Scientist: The target is a ribbon-helix-helix antitoxin from Eubacteriales: MSTLTVSKERLNFTVDLLITMVVEELAKETGKDYKEVLMDFLTSKTGKALYDDSNGLWHNGPSYIADMYIDEKNHLQK

The starting binder is an antibody Fv: VH: EVQLVESGGGLVQPGGSLRLSCAASEFTISLYPMSWVRQAPGKGLEWVSVILRTGGTNYADSVKGRFTISRDNSKNTLYLQMNSLRAEDTGVYYCARPPFKFGNYWGQGTLVTVSS VL: DIQMTQSPSSLSASVGDRVTITCQASQDVGVKLNWYQQKPGKAPKLLIFDASNLRTGVPSRFSASGSGTDFTFTISSLQPEDIATYYCHQLNSERLTFGQGTRLEIK

Structure prediction before any mutation:
């Protein structure tokens, strides 16, 4: 049984890399400006959840995370 | 099109220094992670260093303490300062934005030769 | 560091053959693994991202699968222009390590 603990350095690094790929996908699909999407994503629940190593989300690919973000936005707008 | 153009390679003696440059176009370099990757003659790719959007850096153990990655956002340019060069540092040095889905974000490479 | 071990190191095959290359990570990298093609004198070219997804414009004879520690890359019908060295590359740690490469030649 593997430990859920990962170094803070590895977590922070891999999450930053993942965020840039998620945001590139979101910006391309919505036609919105990359920088605008980045700022919105960083303040979202999904964006913040990536830094919690207990949930393992950071192992997922950018498309999975983008879908989570879209679901979050949809629930906020009814 | 996204372009990355390396420069600053050359012949240098062991113990010497070089600074490599990588000029980026069609994207803002400070908003993305940027890497240096090298390849010795006839050998495989070796990751050298990365700088994160947030400014954090990491290095391969073989270069830590000798190489420094940095960027100048006003010039949209990535740098690699290489000090205390050794023969095993010889190779082609690529700058890269870690590619995803839509593009292949590698420069053409610049050759560094460390030889007496 | 996460070590990436490719097999085989080199391979000779005929046009039309199915080619398989494997990559094993020393630690779990999830699906954050890319496959690159490099031709002599050129920069590497991304073929596969996130373990299994074909980058736009890459021929459909290329495919890949895997997650965690074991990954496979396949060319379904080898073409002469596929002569190259192929690399796996993990992007799920603070040190973005490559496999040692697989040199592919046509018989």
């Amino acid at each position: 049984m593997s430990t859920l603990t990962v170094s803070k350095e590895r977590l922070n690094f891999t999450v930053d890399l993942l965020i840039t790929m998620v945001v590139e996908e979101l910006a391309k699909e919505t036609g919105k400006d990359y920088k605008e999407v980045l700022m919105d994503f960083l303040t979202s629940k999904t964006g913040k959840a990536l830094y919690d190593d207990s949930n393992g989300l950071w192992h997922n690919g950018p498309s999975y995370i983008a879908d989570m973000y879209i679901d979050e936005k949809n629930h906020l707008q009814k | 099109e996204v372009q990355l153009v390396e420069s600053g390679g050359g012949l240098v003696q062991p113990g010497g220094s070089l600074r490599l440059s990588c000029a980026a176009s069609e994207f803002t370099i400070s908003l993305y992670p940027m890497s240096w990757v090298r390849q010795a003659p006839g050998k495989g790719l070796e990751w050298v260093s990365v700088i994160l959007r947030t400014g954090g850096t990491n290095y391969a153990d073989s270069v830590k303490g000798r190489f420094t990655i940095s960027r100048d956002n006003s010039k949209n340019t990535l740098y690699l300062q290489m000090n205390s060069l050794r023969a095993e540092d010889t190779g082609v040095y690529y700058c890269a934005r870690p590619p995803f889905k839509f593009g292949n974000y590698w420069g053409q490479g610049t050759l560094v030769t460390v030889s007496s | 560091d996460i070590q990436m071990t490719q097999s085989p190191s080199s391979l000779s095959a005929s046009v039309g053959d199915r080619v398989t290359i494997t990559c094993q990570a020393s630690q779990d990298v999830g699906v954050k693994l890319n496959w690159y093609q490099q031709k002599p004198g050129k920069a590497p070219k991304l073929l596969i991202f996130d373990a299994s997804n074909l980058r736009t414009g890459v021929p459909s004879r290329f495919s890949a699968s895997g997650s965690g520690t074991d990954f496979t890359f396949t060319i379904s019908s080898l073409q002469p222009e596929d002569i190259a060295t192929y690399y796996c590359h993990q992007l799920n740690s603070e040190r973005l390590t490559f496999g040692q490469g697989t040199r592919l030649e046509i018989k």

How does it sit?

Colleague: Structures and binding changes here are computed from predicted interfaces, not measured. Numbering runs sequentially along each chain; H: and L: mark the heavy and light chains, and unprefixed residues are the target's.

The antibody rests against a largely helical surface. H:Arg53 and H:Arg97 form salt bridges with Asp16 and Glu24 respectively, nonpolar side chains cover Phe13, Leu17 and Met21, and the light chain reaches Arg10 and His59.

Scientist: What does H:p.Phe102Leu/L:p.Gly30Asn do?

Colleague: H:Phe102, in CDR-H3, lies against Glu24, Glu25 and Lys28; L:Gly30, in CDR-L1, grazes His59. Predicted binding is weaker. Asparagine hydrogen-bonds to the His59 and Gly61 backbones, but the smaller leucine loses Glu25, which may outweigh that gain.

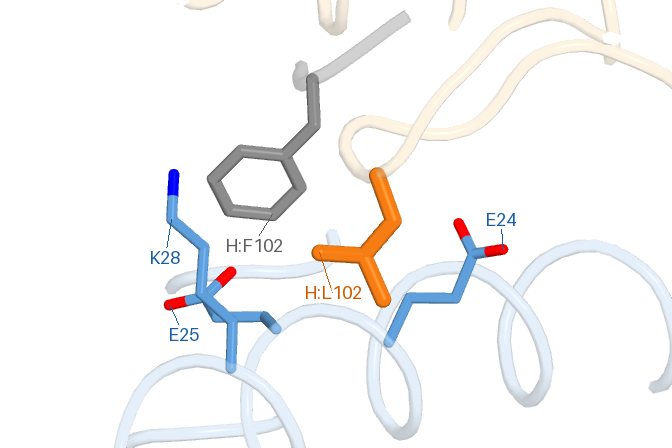
H:p.Phe102Leu near Glu24, Glu25 and Lys28, with the old side chain gray, the new orange and target residues blue. In every panel, a dashed line is a polar contact in that particular model; the text goes by what most predictions agree on, which may be fewer bonds.

Scientist: And H:p.Pro99Leu/L:p.Gly30Arg?

Colleague: H:Pro99 brushes Met21, as L:Gly30 does His59. This design ranks far lower than the start. Arginine hydrogen-bonds to His59, but leucine adds little and its CDR-H3 neighbors lose contacts. Removing proline may unsettle that loop.

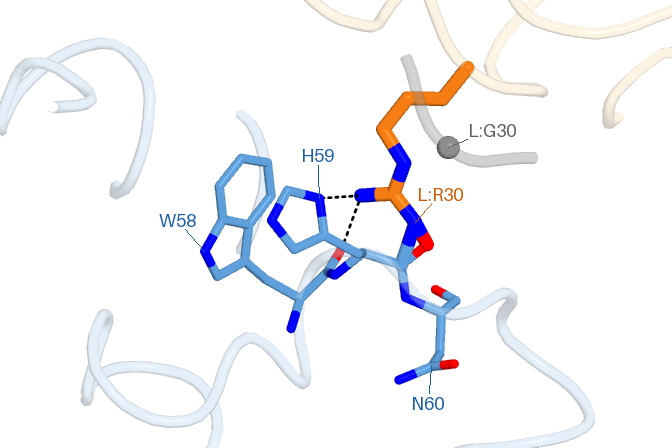
L:p.Gly30Arg beside Trp58, His59 and Asn60.

Scientist: What about H:p.Pro33Ile/L:p.Asn92Glu?

Colleague: H:Pro33, in CDR-H1, touches Leu17 and Thr20. L:Asn92, in CDR-L3, meets Trp58 and hydrogen-bonds with Arg10 and His59. Predicted binding is stronger, making this the best design so far. Isoleucine covers Phe13, Asp16 and Leu17, while glutamate makes a salt bridge with Arg10 and a backbone hydrogen bond to Thr14. Either nonpolar coverage or charge pairing could be responsible.

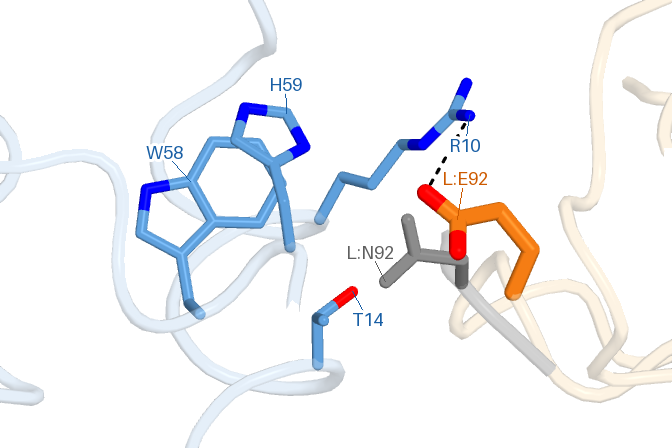
L:p.Asn92Glu among Arg10, Thr14, Trp58 and His59.

Scientist: Building on that, H:p.Lys101Tyr/L:p.Arg95His?

Colleague: H:Lys101, initially salt-bridged to Glu25, now only skims it; L:Arg95 has no stable target contact. The calculation strongly disfavors the pair. Tyrosine merely brushes Met21, Glu24 and Glu25, and histidine stays unengaged. Losing positive charge near those glutamates may hurt.

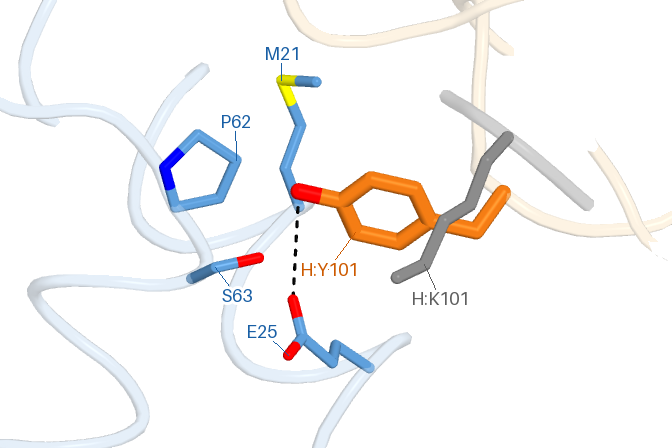
H:p.Lys101Tyr with Met21, Glu25, Pro62 and Ser63.

Scientist: How does H:p.Lys101Tyr/H:p.Phe102Leu fare?

Colleague: The lysine grazes Glu25, and the phenylalanine rests on Glu24 and Lys28. It ranks far lower. The predicted placement is too uncertain for contacts to explain why.

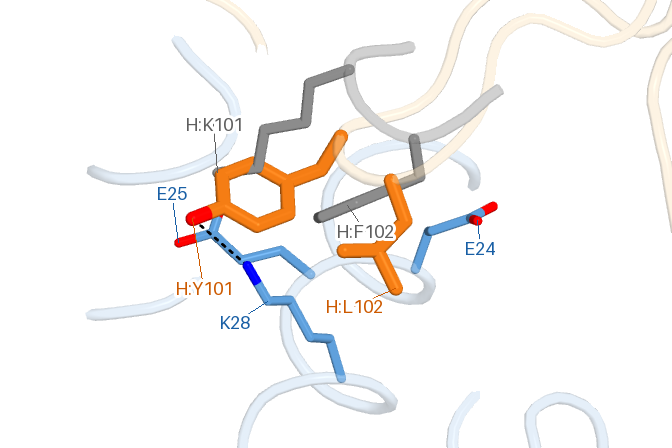
H:p.Lys101Tyr/H:p.Phe102Leu near Glu24, Glu25 and Lys28.

Scientist: And L:p.Gly30Asp alone?

Colleague: L:Gly30 now has no lasting contact with the target. The mutation is favored by the calculation and joins the best design so far. Aspartate makes no lasting contact either, so contacts leave the gain unexplained; loop shape or longer-range electrostatics might contribute.

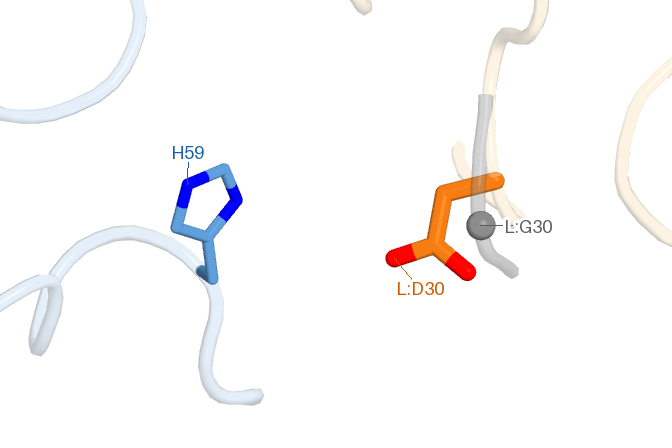
L:p.Gly30Asp shown with His59.

Scientist: What happens with H:p.Arg53Ile/H:p.Lys101Tyr?

Colleague: H:Arg53, in CDR-H2, pairs with Asp16, hydrogen-bonds to Tyr51 and lies against Leu38 and Leu42; H:Lys101 skims Glu25. Predicted binding is much weaker, and no reliable pose emerges. Isoleucine cannot supply arginine's salt bridge, though the tyrosine may also be responsible.

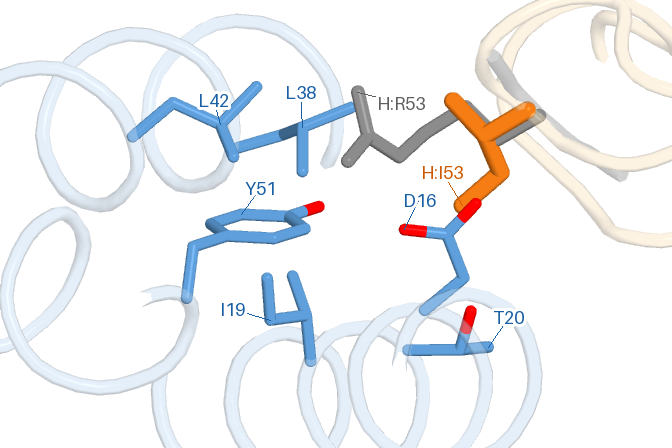
H:p.Arg53Ile among Asp16, Leu38, Leu42 and Tyr51.

Scientist: And H:p.Gly56Ser/H:p.Lys101Tyr?

Colleague: H:Gly56, in CDR-H2, lacks a consistent target partner, and the lysine just reaches Glu25. This design is heavily disfavored. Serine finds no partner, while tyrosine touches and hydrogen-bonds to Glu25, suggesting that a neutral hydrogen bond is a poor substitute for the charge.

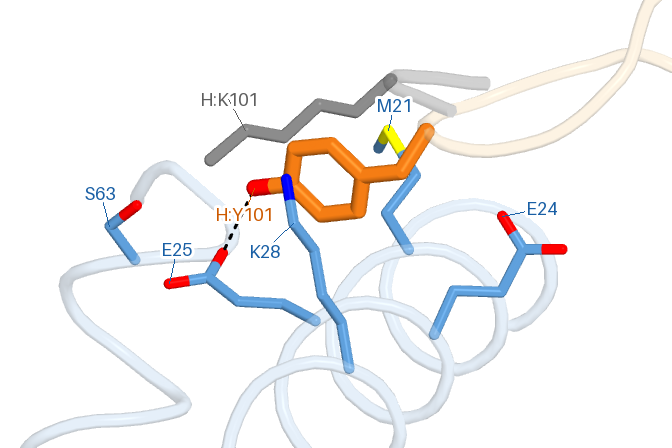
H:p.Lys101Tyr beside Met21, Glu24, Glu25 and Lys28.

Scientist: What about L:p.Glu94Pro?

Colleague: L:Glu94, in CDR-L3, sits against Glu9 and Phe13. Predicted binding becomes far weaker. Proline touches Arg10 and Phe13, and elsewhere H:Arg53 loses its bond to Tyr51. Replacing a flexible polar side chain with a rigid ring may shift the wider fit.

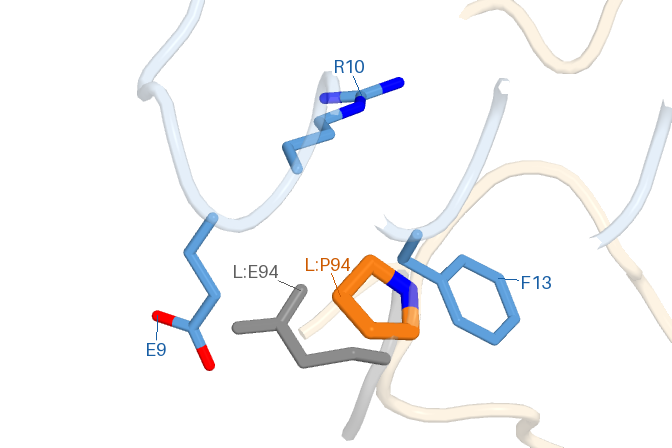
L:p.Glu94Pro with Glu9, Arg10 and Phe13.

Scientist: And H:p.Phe102Leu by itself?

Colleague: The ring spans Glu24, Glu25 and Lys28. The design ranks much lower. Leucine retains only Lys28, so the broad aromatic face probably covers the carbon stretches of these charged side chains better.

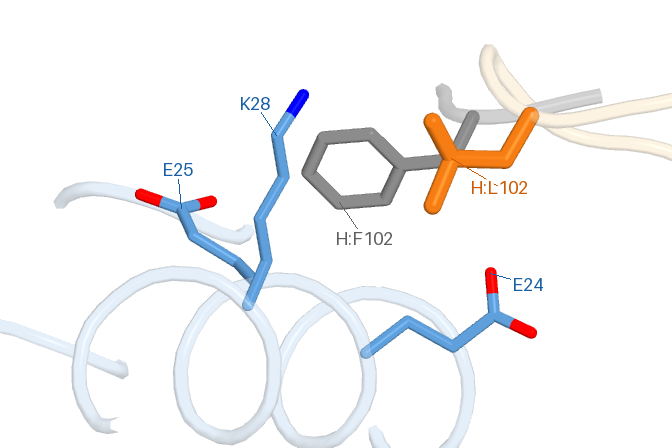
H:p.Phe102Leu beside Glu24, Glu25 and Lys28.

Scientist: How does H:p.Pro98Ile/L:p.Asn53Thr fare?

Colleague: Neither H:Pro98, in CDR-H3, nor L:Asn53, in CDR-L2, consistently touches the target at this stage. The pair ranks higher, giving a new best design so far. Isoleucine grazes Leu17 and threonine remains unengaged, which neither explains the gain nor shows which mutation matters.

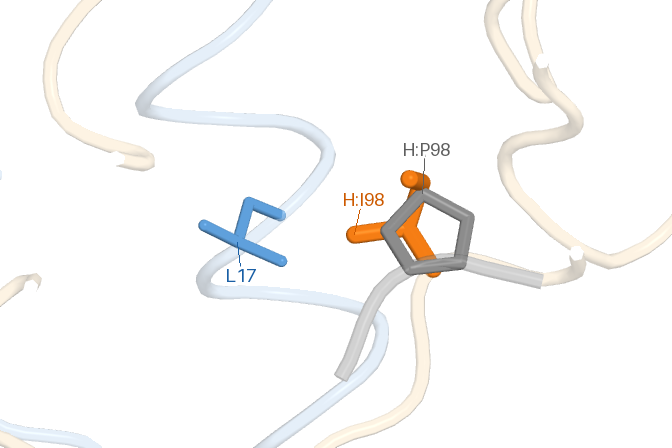
H:p.Pro98Ile near Leu17.

Scientist: From there, H:p.Gly56Ser/H:p.Phe102Leu?

Colleague: The glycine has no regular partner; the phenylalanine meets Glu24 and Lys28. The calculation disfavors this design. Serine adds no contact and leucine keeps the same partners, so the contacts offer no clear cause.

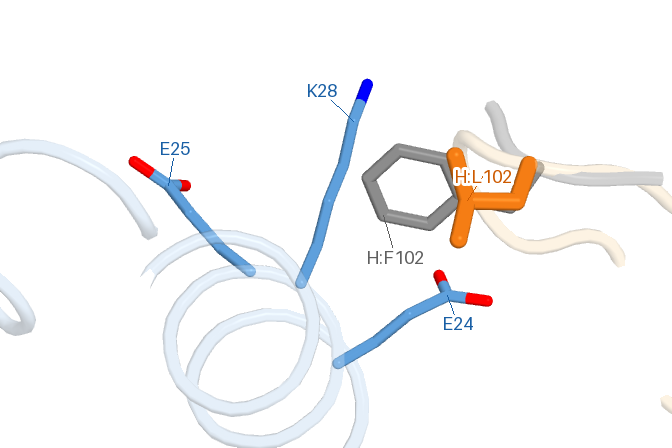
H:p.Phe102Leu with Glu24, Glu25 and Lys28.

Scientist: What does H:p.Leu52Val/L:p.Glu94Met do?

Colleague: H:Leu52, in CDR-H2, covers Asn12 and Phe13. L:Glu94 touches Glu9 and Phe13 and now hydrogen-bonds to the Arg10 backbone. Predicted binding is much weaker. The shorter valine loses Asn12, and methionine keeps the packing without the hydrogen bond. Either loss could matter.

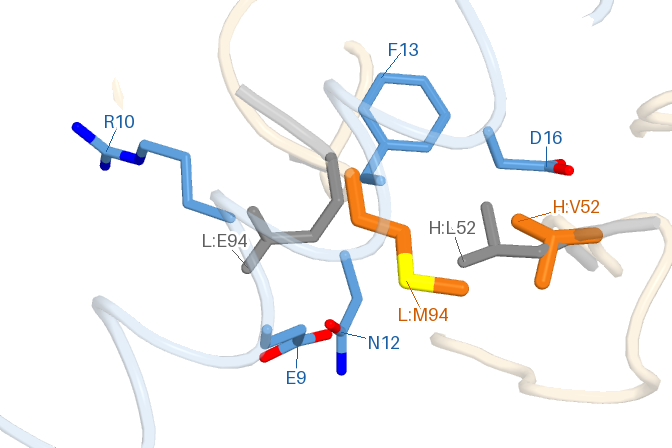
H:p.Leu52Val/L:p.Glu94Met among Glu9, Arg10, Asn12 and Phe13.

Scientist: And L:p.Gln27Asp?

Colleague: L:Gln27, in CDR-L1, hydrogen-bonds to Arg10. The ranking is essentially unchanged, so glutamine stays. Aspartate hardly reaches Arg10; its complementary charge may offset the lost bond.

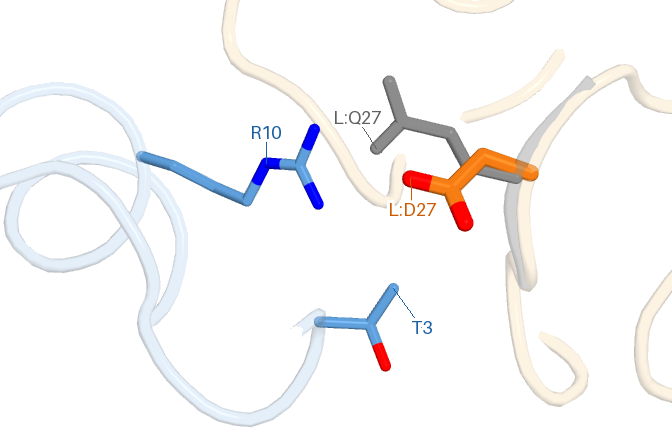
L:p.Gln27Asp near Thr3 and Arg10.

Scientist: What about H:p.Lys101Tyr/H:p.Phe102Leu on this background?

Colleague: The lysine brushes Glu25, and the phenylalanine lies on Glu24 and Lys28. The pair ranks lower than the best design so far. Tyrosine settles against Met21 and Glu24, while leucine holds only Lys28. The new packing apparently cannot repay the lost charge and coverage.

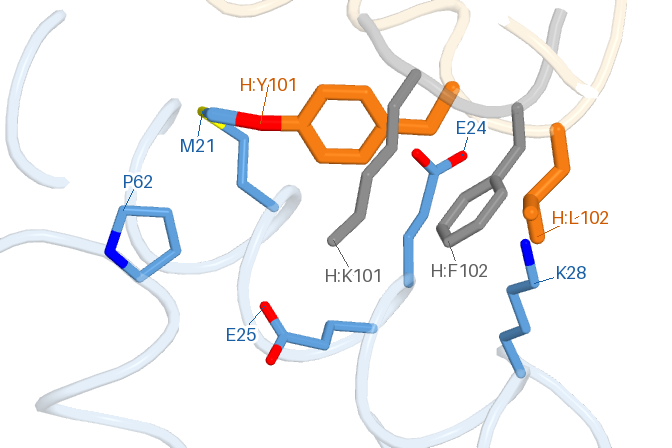
H:p.Lys101Tyr/H:p.Phe102Leu among Met21, Glu24, Glu25 and Lys28.

Scientist: And L:p.Glu94Tyr?

Colleague: The glutamate contacts Glu9, Phe13 and the Arg10 backbone. This mutation is strongly disfavored by the calculation. Tyrosine still meets Glu9 and Phe13, but the backbone bond disappears, as does L:Gln27's bond to Arg10. As with proline and methionine, packing seems not to replace the carboxylate.

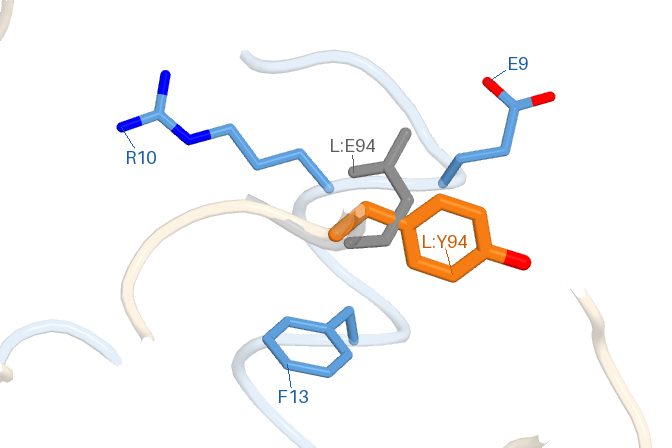
L:p.Glu94Tyr beside Glu9, Arg10 and Phe13.

Scientist: Which design is best overall?

Colleague: The one carrying H:p.Pro33Ile/H:p.Pro98Ile/L:p.Gly30Asp/L:p.Asn53Thr/L:p.Asn92Glu. It ranks far higher than the start, with a confidently predicted interface. Its sequence is: VH: EVQLVESGGGLVQPGGSLRLSCAASEFTISLYIMSWVRQAPGKGLEWVSVILRTGGTNYADSVKGRFTISRDNSKNTLYLQMNSLRAEDTGVYYCARIPFKFGNYWGQGTLVTVSS VL: DIQMTQSPSSLSASVGDRVTITCQASQDVDVKLNWYQQKPGKAPKLLIFDASTLRTGVPSRFSASGSGTDFTFTISSLQPEDIATYYCHQLESERLTFGQGTRLEIK

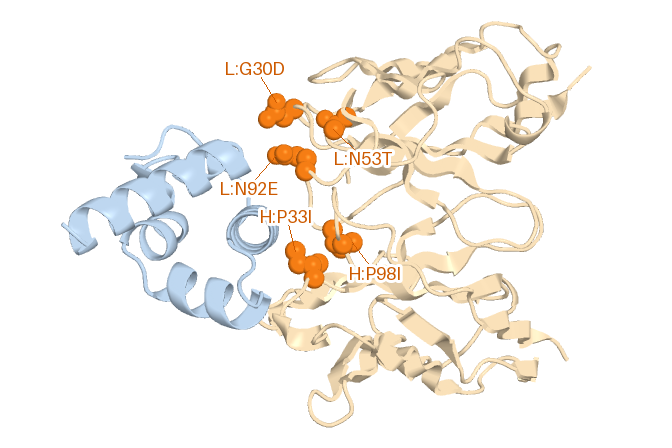
The final complex, with the target pale blue, the binder pale orange and mutated side chains as orange spheres.

Scientist: So what does this target want from a binder?

Colleague: The predictions favor nonpolar cover over Phe13, Leu17 and Met21, supplied by H:Ile33, H:Leu52, H:Phe100, L:Leu91 and L:Leu96, with H:Leu31 and H:Tyr32 against Tyr34. They favor positive charge facing the acidic helix: H:Arg53 at Asp16, H:Arg97 at Glu24 and probably H:Lys101 near Glu25.

Single mutations give the clearest support for an aromatic ring at H:102, glutamate at L:94 and aspartate at L:30, although that aspartate makes no stable contact. The other retained mutations are supported only as pairs, and L:Glu92's salt bridge does not persist in the final model.

The calculation argues against shrinking H:Phe102 to leucine or replacing L:Glu94 with a nonpolar or aromatic residue. Every design with tyrosine at H:101 also ranks lower, though each carries a second mutation. Added contacts alone do not guarantee stronger predicted binding.